# Sequence changes in a minibinder against a Brevundimonas DUF2794 domain-containing protein

Target sequence: MSMNPHETGPQIGPVFFDRRELDPILKVYGRMVAQGEWRDYAMAGHKDFAEFAVFRRTGDAPAYRIEKRPALQTRQGQWAVIGEGGQVLRRGRDLPQVLRVFDARRFQVVE

Starting binder sequence: EEEEEEEEVRRRARRRIRAFERDNGLIAGFEVELGEDSITFIFRFERLSEDASEEEAAAAARSLGYFLYDLTSSYMNELFRLRFAALR

Backbone model:
């Protein structure tokens, strides 16, 4: 990435992750893959948001989606983890904090 | 025109993936889906955790993730421009 002070105005390309954002995501992904919980993933850039979707098995619907919506950063936060039913499991401004949903919720004994 | 250029970008991406795969052997499949307002990269992998130590599997998954991030970020803007330039 070059140091270019020029701004490009409104969003020209799709929303996507940068490397610093990807670091904590891949840390969680690597751990969950190692535990046999996740296998495949998809990364998508959309006009208004980016997503990192994880799958338990090939061909399934995503088990979880990690979503970045920059427009929400000054409100409830740009980061969210979304479950299979489309429900927001956690949202916030701090990506590592949002990703902690994968630490605590997975180990709760709820039938 | 635009479709031919998109196909060339996909071909370059697949070539880099095949090169990475020779070194690691983890990638079972790769797809790119171009939607009206989106670009989606889908990666299918061999099972990592069954025969590898937990530490090895986690490291391999992270290494693969960084490679695929570099690949997708390298081509994301190119594919986006090609797709959405046709809408203008």
């Amino acid at each position: 990435m070059s140091m270019n002070p020029h701004e490009t105005g409104p969003q020209i390309g799709p929303v996507f992750f940068d490397r610093r954002e990807l670091d904590p995501i891949l840390k969680v992904y690597g751990r969950m893959v190692a535990q046999g919980e996740w296998r495949d993933y998809a990364m998508a850039g959309h006009k208004d948001f980016a997503e990192f979707a994880v799958f338990r098995r090939t061909g399934d619907a995503p088990a979880y989606r990690i979503e970045k919506r920059p427009a929400l950063q000054t409100r409830q936060g740009q980061w969210a983890v979304i479950g299979e039913g489309g429900q927001v499991l956690r949202r916030g401004r701090d990506l590592p904090q949002v990703l902690r949903v994968f630490d605590a919720r997975r180990f709760q004994v709820v039938e | 025109e635009e479709e031919e250029e998109e196909e060339e970008v996909r071909r370059r991406a697949r070539r880099r993936i095949r090169a990475f795969e020779r070194d690691n052997g983890l990638i079972a499949g790769f797809e790119v889906e171009l939607g009206e307002d989106s670009i989606t990269f889908i990666f299918r992998f061999e099972r990592l955790s069954e025969d590898a130590s937990e530490e090895e599997a986690a490291a391999a998954a992270r290494s693969l993730g960084y490679f695929l991030y570099d690949l997708t970020s390298s081509y994301m803007n190119e594919l986006f421009r090609l797709r959405f330039a046709a809408l203008r």

All structures are modeled, and all effects on binding are computed estimates that have not been tested experimentally.

## Tyr66Arg + Met76Val

Tyr66Arg + Met76Val is predicted to reduce affinity relative to the starting binder, which remains the parent sequence. Both positions lie in the binder's second helix. Tyr66 hydrogen-bonds to target Asp23 and rests against Leu26, while Met76 contacts target Pro14 and Phe16. The variant cannot be placed reliably on the target, so its contacts are unknown and neither change can be singled out.

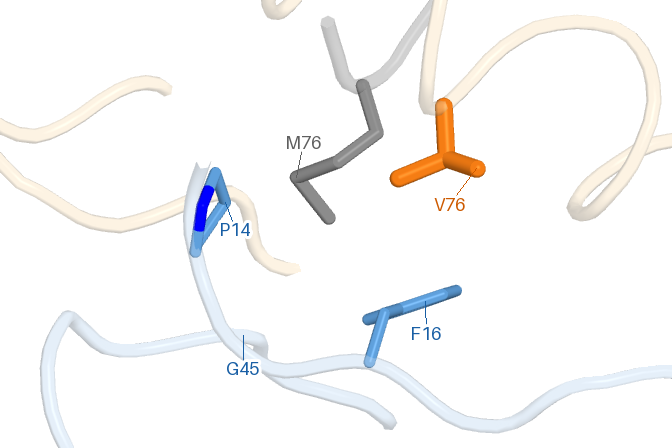
Met76Val near target Pro14, Phe16 and Gly45, with the old side chain in gray, the new one in orange and target residues in blue. Dashes in these pictures mark polar contacts in a single prediction; the text counts only contacts that most of the models share.

## Ile39Val + Arg62Glu

Judged against the parent sequence, Ile39Val + Arg62Glu confers improved predicted binding. Position 39, in the binder's second strand, keeps its backbone hydrogen bond to target Gly45. In the helix, Arg62 lies against target Leu26, whereas Glu62 only grazes Leu26, Lys27 and Gly30. A negative charge may suit the neighborhood of Lys27 better than a positive one, although no salt bridge appears in this model. Both changes are carried forward.

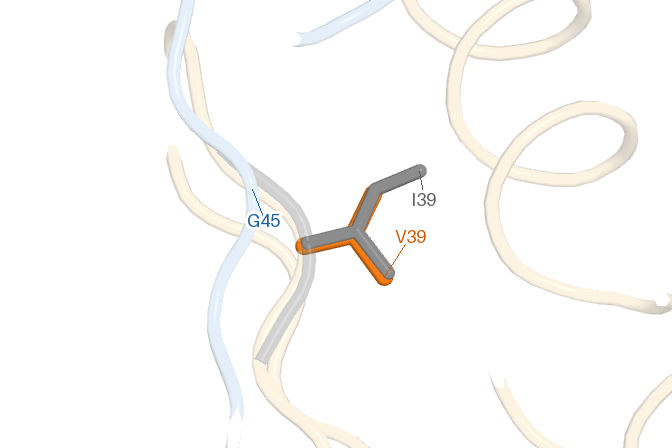
Ile39Val beside target Gly45.

## Thr40Leu + Tyr66Lys

After Thr40Leu + Tyr66Lys, the binder is expected to hold the target far more loosely than the parent sequence does. In the parent, Thr40 on the strand touches target Ala44, and Tyr66 contacts target Arg19 and Leu26 while hydrogen-bonding to Asp23. Leucine removes a strand-favoring branch at the beta carbon, and lysine removes an aromatic ring. Either could matter, but the variant has no dependable bound model. Neither change is kept.

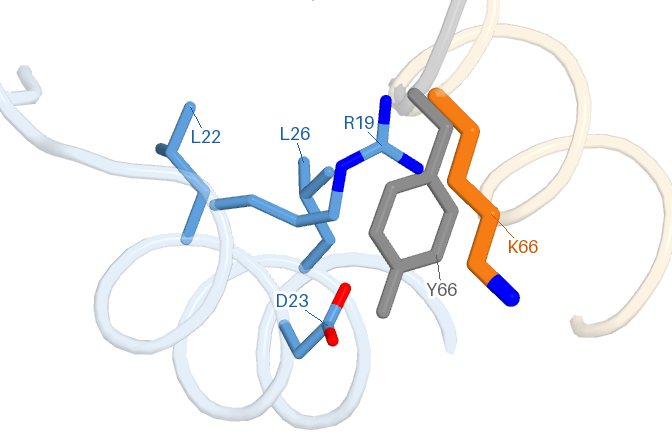
Tyr66Lys with target Arg19, Leu22, Asp23 and Leu26.

## Ala57Leu + Met76Val

This design examines Ala57Leu + Met76Val. Predicted binding is greatly diminished, and the pair is dropped. Leu57 touches target Ala34 as alanine does. Met76, however, reaches target Pro14, Phe16 and Gly45, while the shorter valine only brushes Pro14. Other helix contacts, with target Val33, Leu26 and Phe16, also disappear. Both designs containing Val76 fare poorly, suggesting that this nonpolar patch needs a long side chain, though bulk at 57 may also displace the helix.

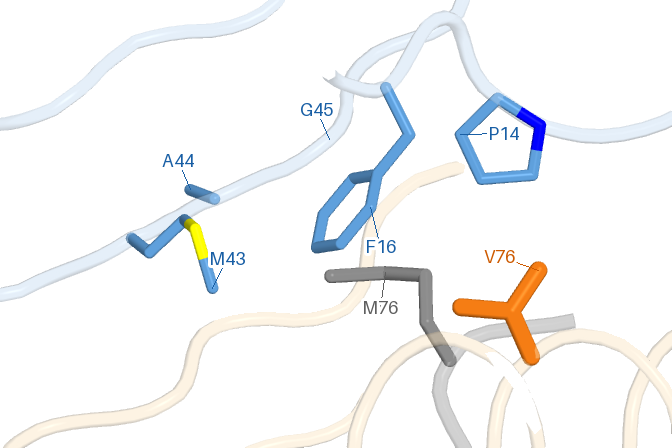
Met76Val with target Pro14, Phe16, Met43, Ala44 and Gly45.

## Glu54Asp + Phe67Arg

Glu54Asp + Phe67Arg is predicted to enhance affinity and becomes the parent sequence. Both changes lie in the second helix. Glu54 skims target Ala34 and Gln35, Asp54 skims only Ala34, and neither residue at 67 has a lasting target contact. Elsewhere, binder Glu62 settles against target Leu26, and binder Phe84 against target Lys47. The changed residues' own contacts do not explain the gain, which may be indirect.

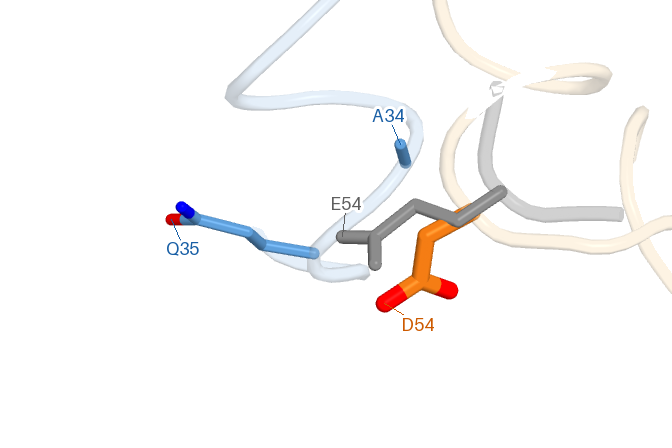
Glu54Asp near target Ala34 and Gln35.

## Tyr69Glu + Arg88Phe

Compared with the parent sequence, Tyr69Glu + Arg88Phe confers much weaker predicted binding and is not retained. From the helix, Tyr69 contacts target Phe16, Arg19, Leu22 and Met43 and hydrogen-bonds to the backbone of Phe17. Glutamate keeps only the Leu22 contact, and binder Phe45 also loses target Arg39. Terminal position 88 stays clear of the target in both forms. The likelier cause is therefore the exchange of a ring for a charge in a largely hydrophobic site.

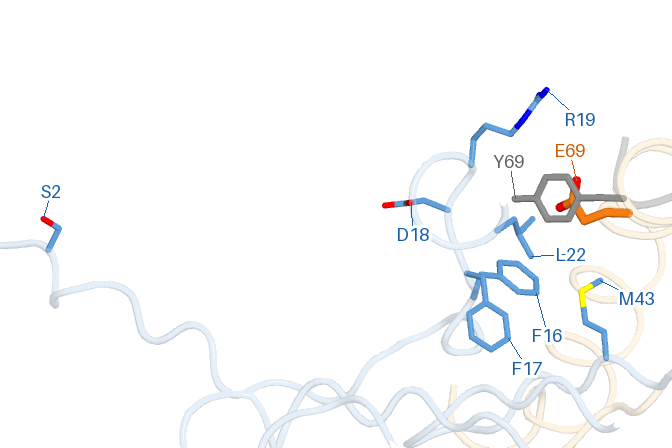
Tyr69Glu with target Phe16, Phe17, Arg19, Leu22 and Met43.

## Phe43Ser + Arg88Phe

With Phe43Ser + Arg88Phe, the modeled binder grips the target much less tightly, so the parent sequence stands. Ser43, on the strand, preserves both the backbone hydrogen bond and the side-chain contact with target Tyr41. Yet binder Phe45, Glu62 and Phe84 lose target Asp40, Leu26 and Lys47, respectively. These scattered losses suggest that the Phe43 ring supports the wider binding surface. Phe88 again makes no stable contact, but an indirect effect cannot be excluded.

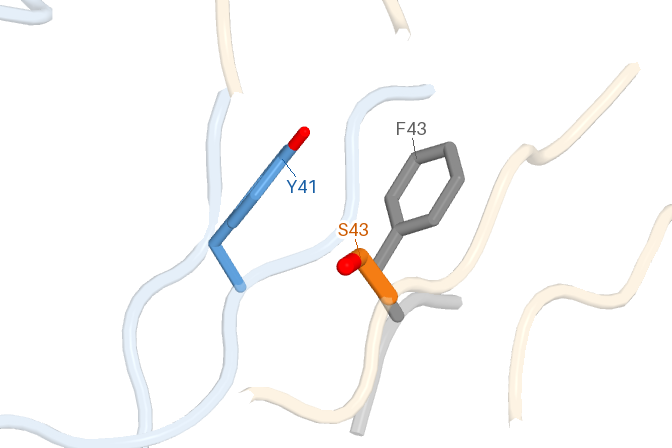
Phe43Ser beside target Tyr41.

## Phe41Glu + Tyr69Met

The next design combines Phe41Glu + Tyr69Met. Predicted binding falls sharply, and neither change is kept. In the parent sequence, Phe41 pairs through its backbone with target Met43, and Tyr69 occupies the site between target Phe16 and Leu22. The variant's placement is too uncertain to assign contacts. Glutamate may destabilize the strand, while methionine lacks the ring and hydroxyl with which tyrosine engages the target.

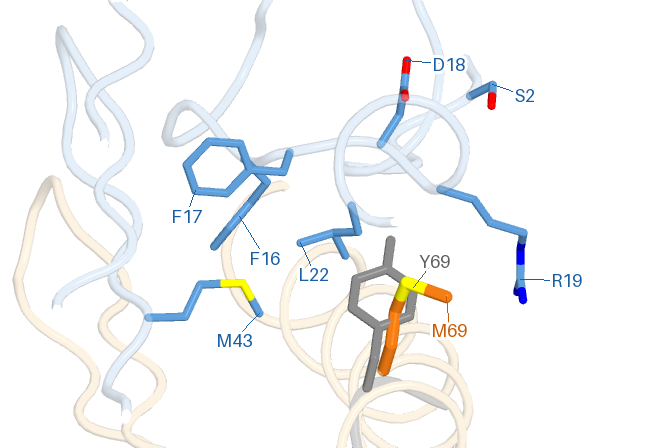
Tyr69Met with target Phe16, Phe17, Arg19, Leu22 and Met43.

## Asp37Leu + Ile42Ala

Asp37Leu + Ile42Ala is predicted to be strongly affinity-reducing and is discarded. In the loop before the strand, Leu37 keeps the backbone hydrogen bond to target Lys47 and adds a side-chain contact with it. Binder Ala42 still touches target Ala42, as isoleucine does. Contacts with target Arg39, Leu26 and, through binder Phe84, Lys47 are lost elsewhere. Local contacts do not account for the drop, although alanine's weaker preference for strands could contribute.

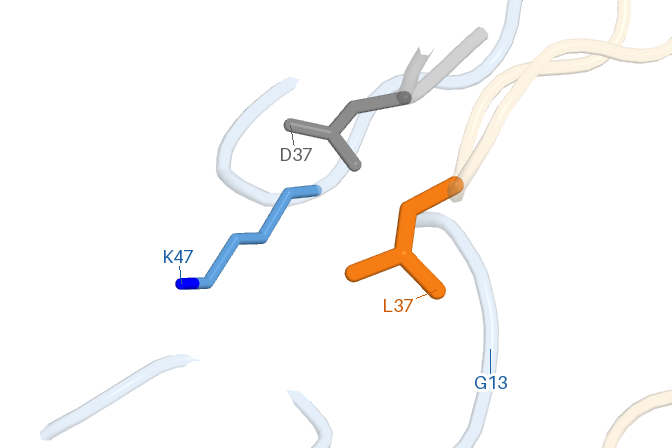
Asp37Leu near target Gly13 and Lys47.

## Asp54Leu + Leu87Val

Relative to the parent sequence, Asp54Leu + Leu87Val gives greatly diminished predicted binding and is not carried forward. Asp54, early in the second helix, makes only glancing contact with target Ala34, and Leu87 in the tail has no persistent target partner. No trustworthy bound arrangement emerges for the variant, and such sparse parent contacts leave the result unexplained.

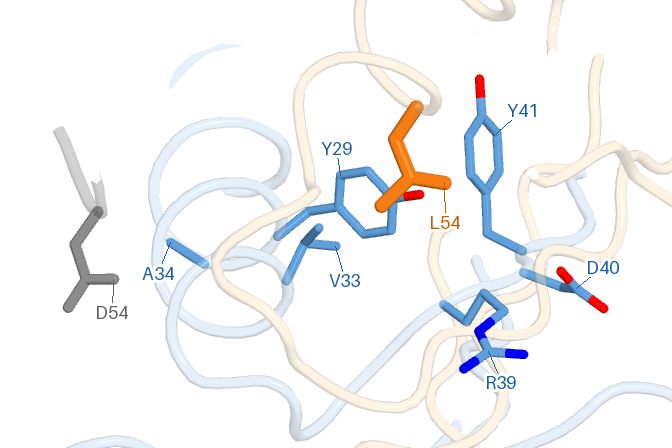
Asp54Leu, with the variant laid onto the earlier design's pose, near target Tyr29, Val33, Ala34 and Arg39 to Tyr41.

## Phe43Ala + Ala61Gly

After Phe43Ala + Ala61Gly, the binder's predicted hold is far looser than that of the parent sequence, which is retained. Ala43 keeps the backbone bond to target Tyr41 but loses the side-chain contact. Ala61 fits against target Tyr29 and Val33, whereas glycine scarcely reaches Tyr29 and tends to destabilize helices. Binder Phe45 and Phe84 also lose contacts. As with Ser43, the result suggests that strand pairing needs side-chain packing as well, though Gly61 may share the responsibility.

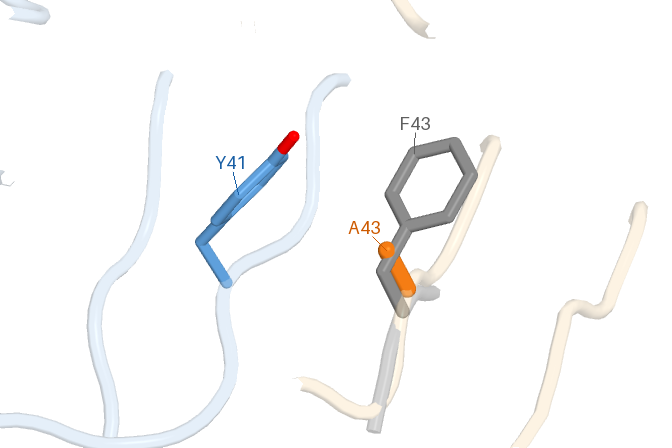
Phe43Ala beside target Tyr41.

## Glu62Trp + Phe84Val

Here Glu62Trp + Phe84Val is examined. Predicted binding is diminished, and the parent sequence is unchanged. Trp62 maintains the contacts with target Leu26 and Lys27 and adds a hydrogen bond to Asp23. In the binder's tail, Phe84 lies against target Pro14 and Lys47, but valine engages neither. Binder Phe45 also loses target Arg39. Removing the ring at 84, or the negative charge near Lys27, may outweigh the new bond.

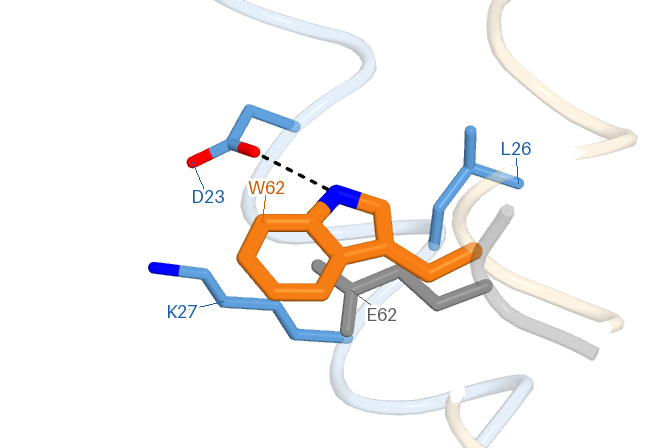
Glu62Trp with target Asp23, Leu26 and Lys27.

## Phe45Trp + Phe84Val

Phe45Trp + Phe84Val is expected to lower affinity and is set aside. On the strand, Trp45 keeps the hydrogen bond with target Asp40 and the contact with Arg39, but trades packing against Asp40 and Tyr41 for Val33. Val84 again makes no lasting contact, and binder Glu62 loses target Leu26. Val84 is common to this design and the previous one, making it a plausible cause, although it is never tested alone.

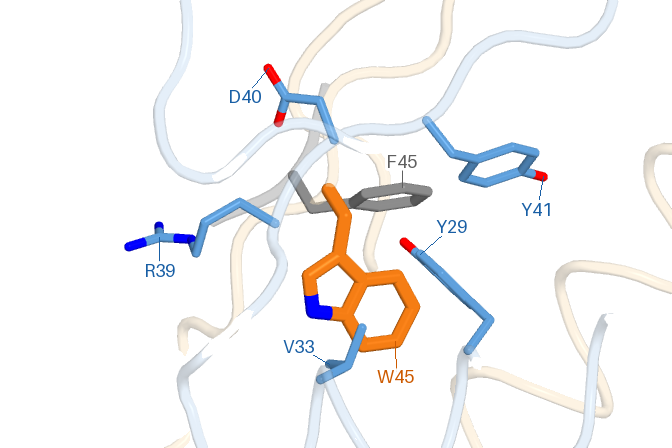
Phe45Trp with target Tyr29, Val33, Arg39, Asp40 and Tyr41.

## Ser38Ile + Phe84Leu

Judged against the parent sequence, Ser38Ile + Phe84Leu confers far poorer predicted binding and is not adopted. Ser38, on the strand, sits against target His46, while the bulkier isoleucine only grazes Gly45 and His46. Leu84 leaves target Pro14 and Lys47 and merely brushes His6. Binder Asp54 and Tyr69 gain contacts with target Ala34 and Asp18, but binder Phe45, Ala57 and Ala61 lose target Asp40, Ala34 and Val33. This pattern suggests that the whole binder shifts.

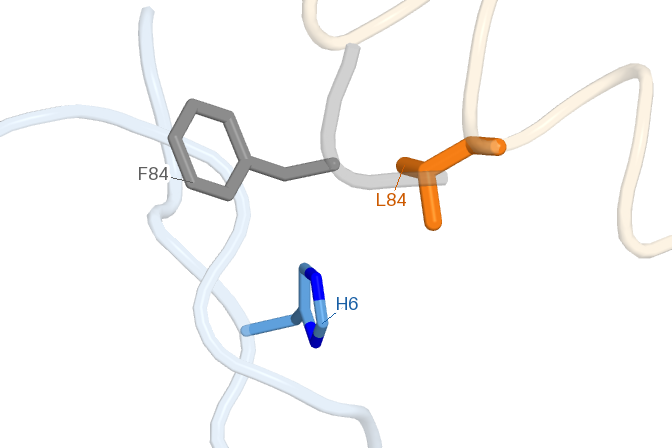
Phe84Leu near target His6, with the old binder laid onto the new pose.

## Val39Ile + Tyr66Arg

After Val39Ile + Tyr66Arg, the binder is predicted to hold the target more tightly, and this design becomes the parent sequence. Restoring Ile39 preserves the backbone bond to target Gly45. Arg66 replaces tyrosine's hydrogen bond to target Asp23 with a salt bridge, gives up Leu26, and stays against Arg19 despite their like charges. Binder Phe84 loses target Lys47.

The salt bridge may drive the gain, but a positive charge at 66 is not sufficient: earlier designs with arginine or lysine there fare worse. They carry Val76 or Leu40 and lack Asp54 and Arg67, so context probably matters.

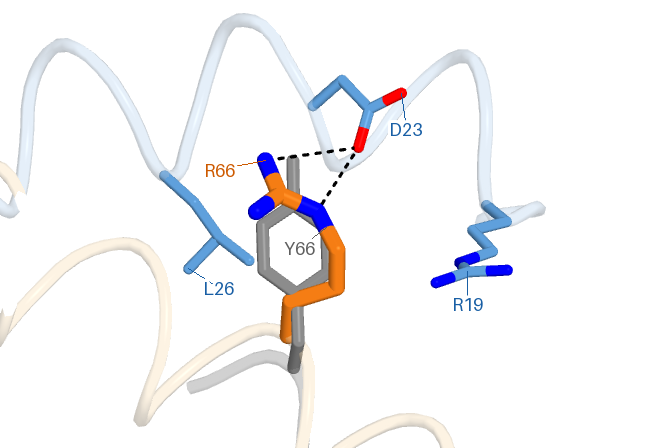
Tyr66Arg with target Arg19, Asp23 and Leu26.

## Ser73Met + Phe80Glu

This design tests Ser73Met + Phe80Glu. Predicted binding is severely diminished, and neither change is kept. Met73 reaches target Phe16, which serine does not contact. Further along the helix, Phe80 covers target Pro14, Phe16 and Gly45, whereas glutamate only skims Ile12 and Gly13. Binder Asp54, Tyr69 and Thr72 gain contacts, but Leu48, Arg66 and Phe84 lose target Val33, Arg19 and Pro14. The added packing probably cannot offset replacing a ring with a charge on this nonpolar patch.

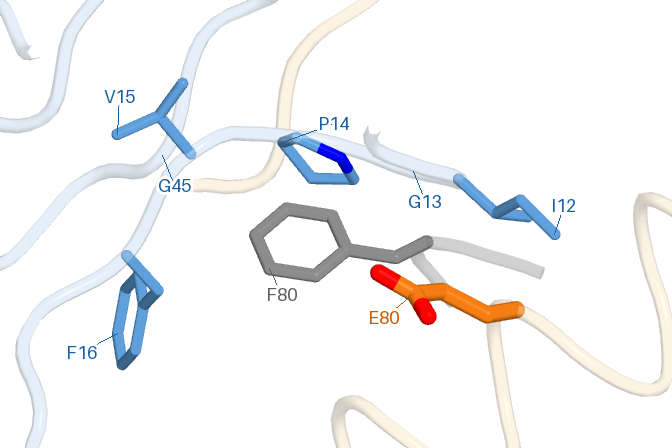
Phe80Glu with target Ile12 to Phe16 and Gly45.

## Final sequence and target preferences

The best design is the one obtained with Val39Ile + Tyr66Arg. It differs from the start by Glu54Asp + Arg62Glu + Tyr66Arg + Phe67Arg, has a confidently modeled interface, and is predicted to bind far better.

Final binder sequence: EEEEEEEEVRRRARRRIRAFERDNGLIAGFEVELGEDSITFIFRFERLSEDASDEEAAAAAESLGRRLYDLTSSYMNELFRLRFAALR

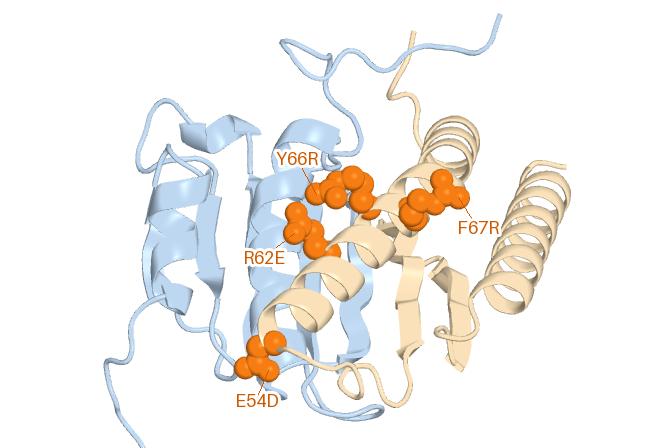
The final complex, with the target in pale blue, the binder in pale orange and side chains that differ from the start as orange spheres.

Because all changes come in pairs, preferences at single positions are inferences. The predictions favor a binder strand whose residues 39, 41, 43 and 45 hydrogen-bond with target Gly45, Met43, Tyr41 and Asp40. Phenylalanine is favored at 41, 43 and 45, while either isoleucine or valine serves at 39.

On the binder helix, the models favor alanine at 57 and 61, facing target Ala34, Tyr29 and Val33. They also favor complementary charges: in the final complex, binder Glu62, Arg66 and Asp70 form salt bridges with target Lys27, Asp23 and Arg19, respectively. Large side chains suit the hydrophobic region around target Pro14, Phe16 and Leu22, namely binder Tyr69, with its hydrogen bond to the Phe17 backbone, together with Met76, Phe80 and Phe84.

The predictions disfavor acidic residues at binder positions 41, 69 and 80, smaller side chains at 42, 43, 61, 76 and 84, and bulky aliphatic replacements at 37, 38, 40, 54 and 57.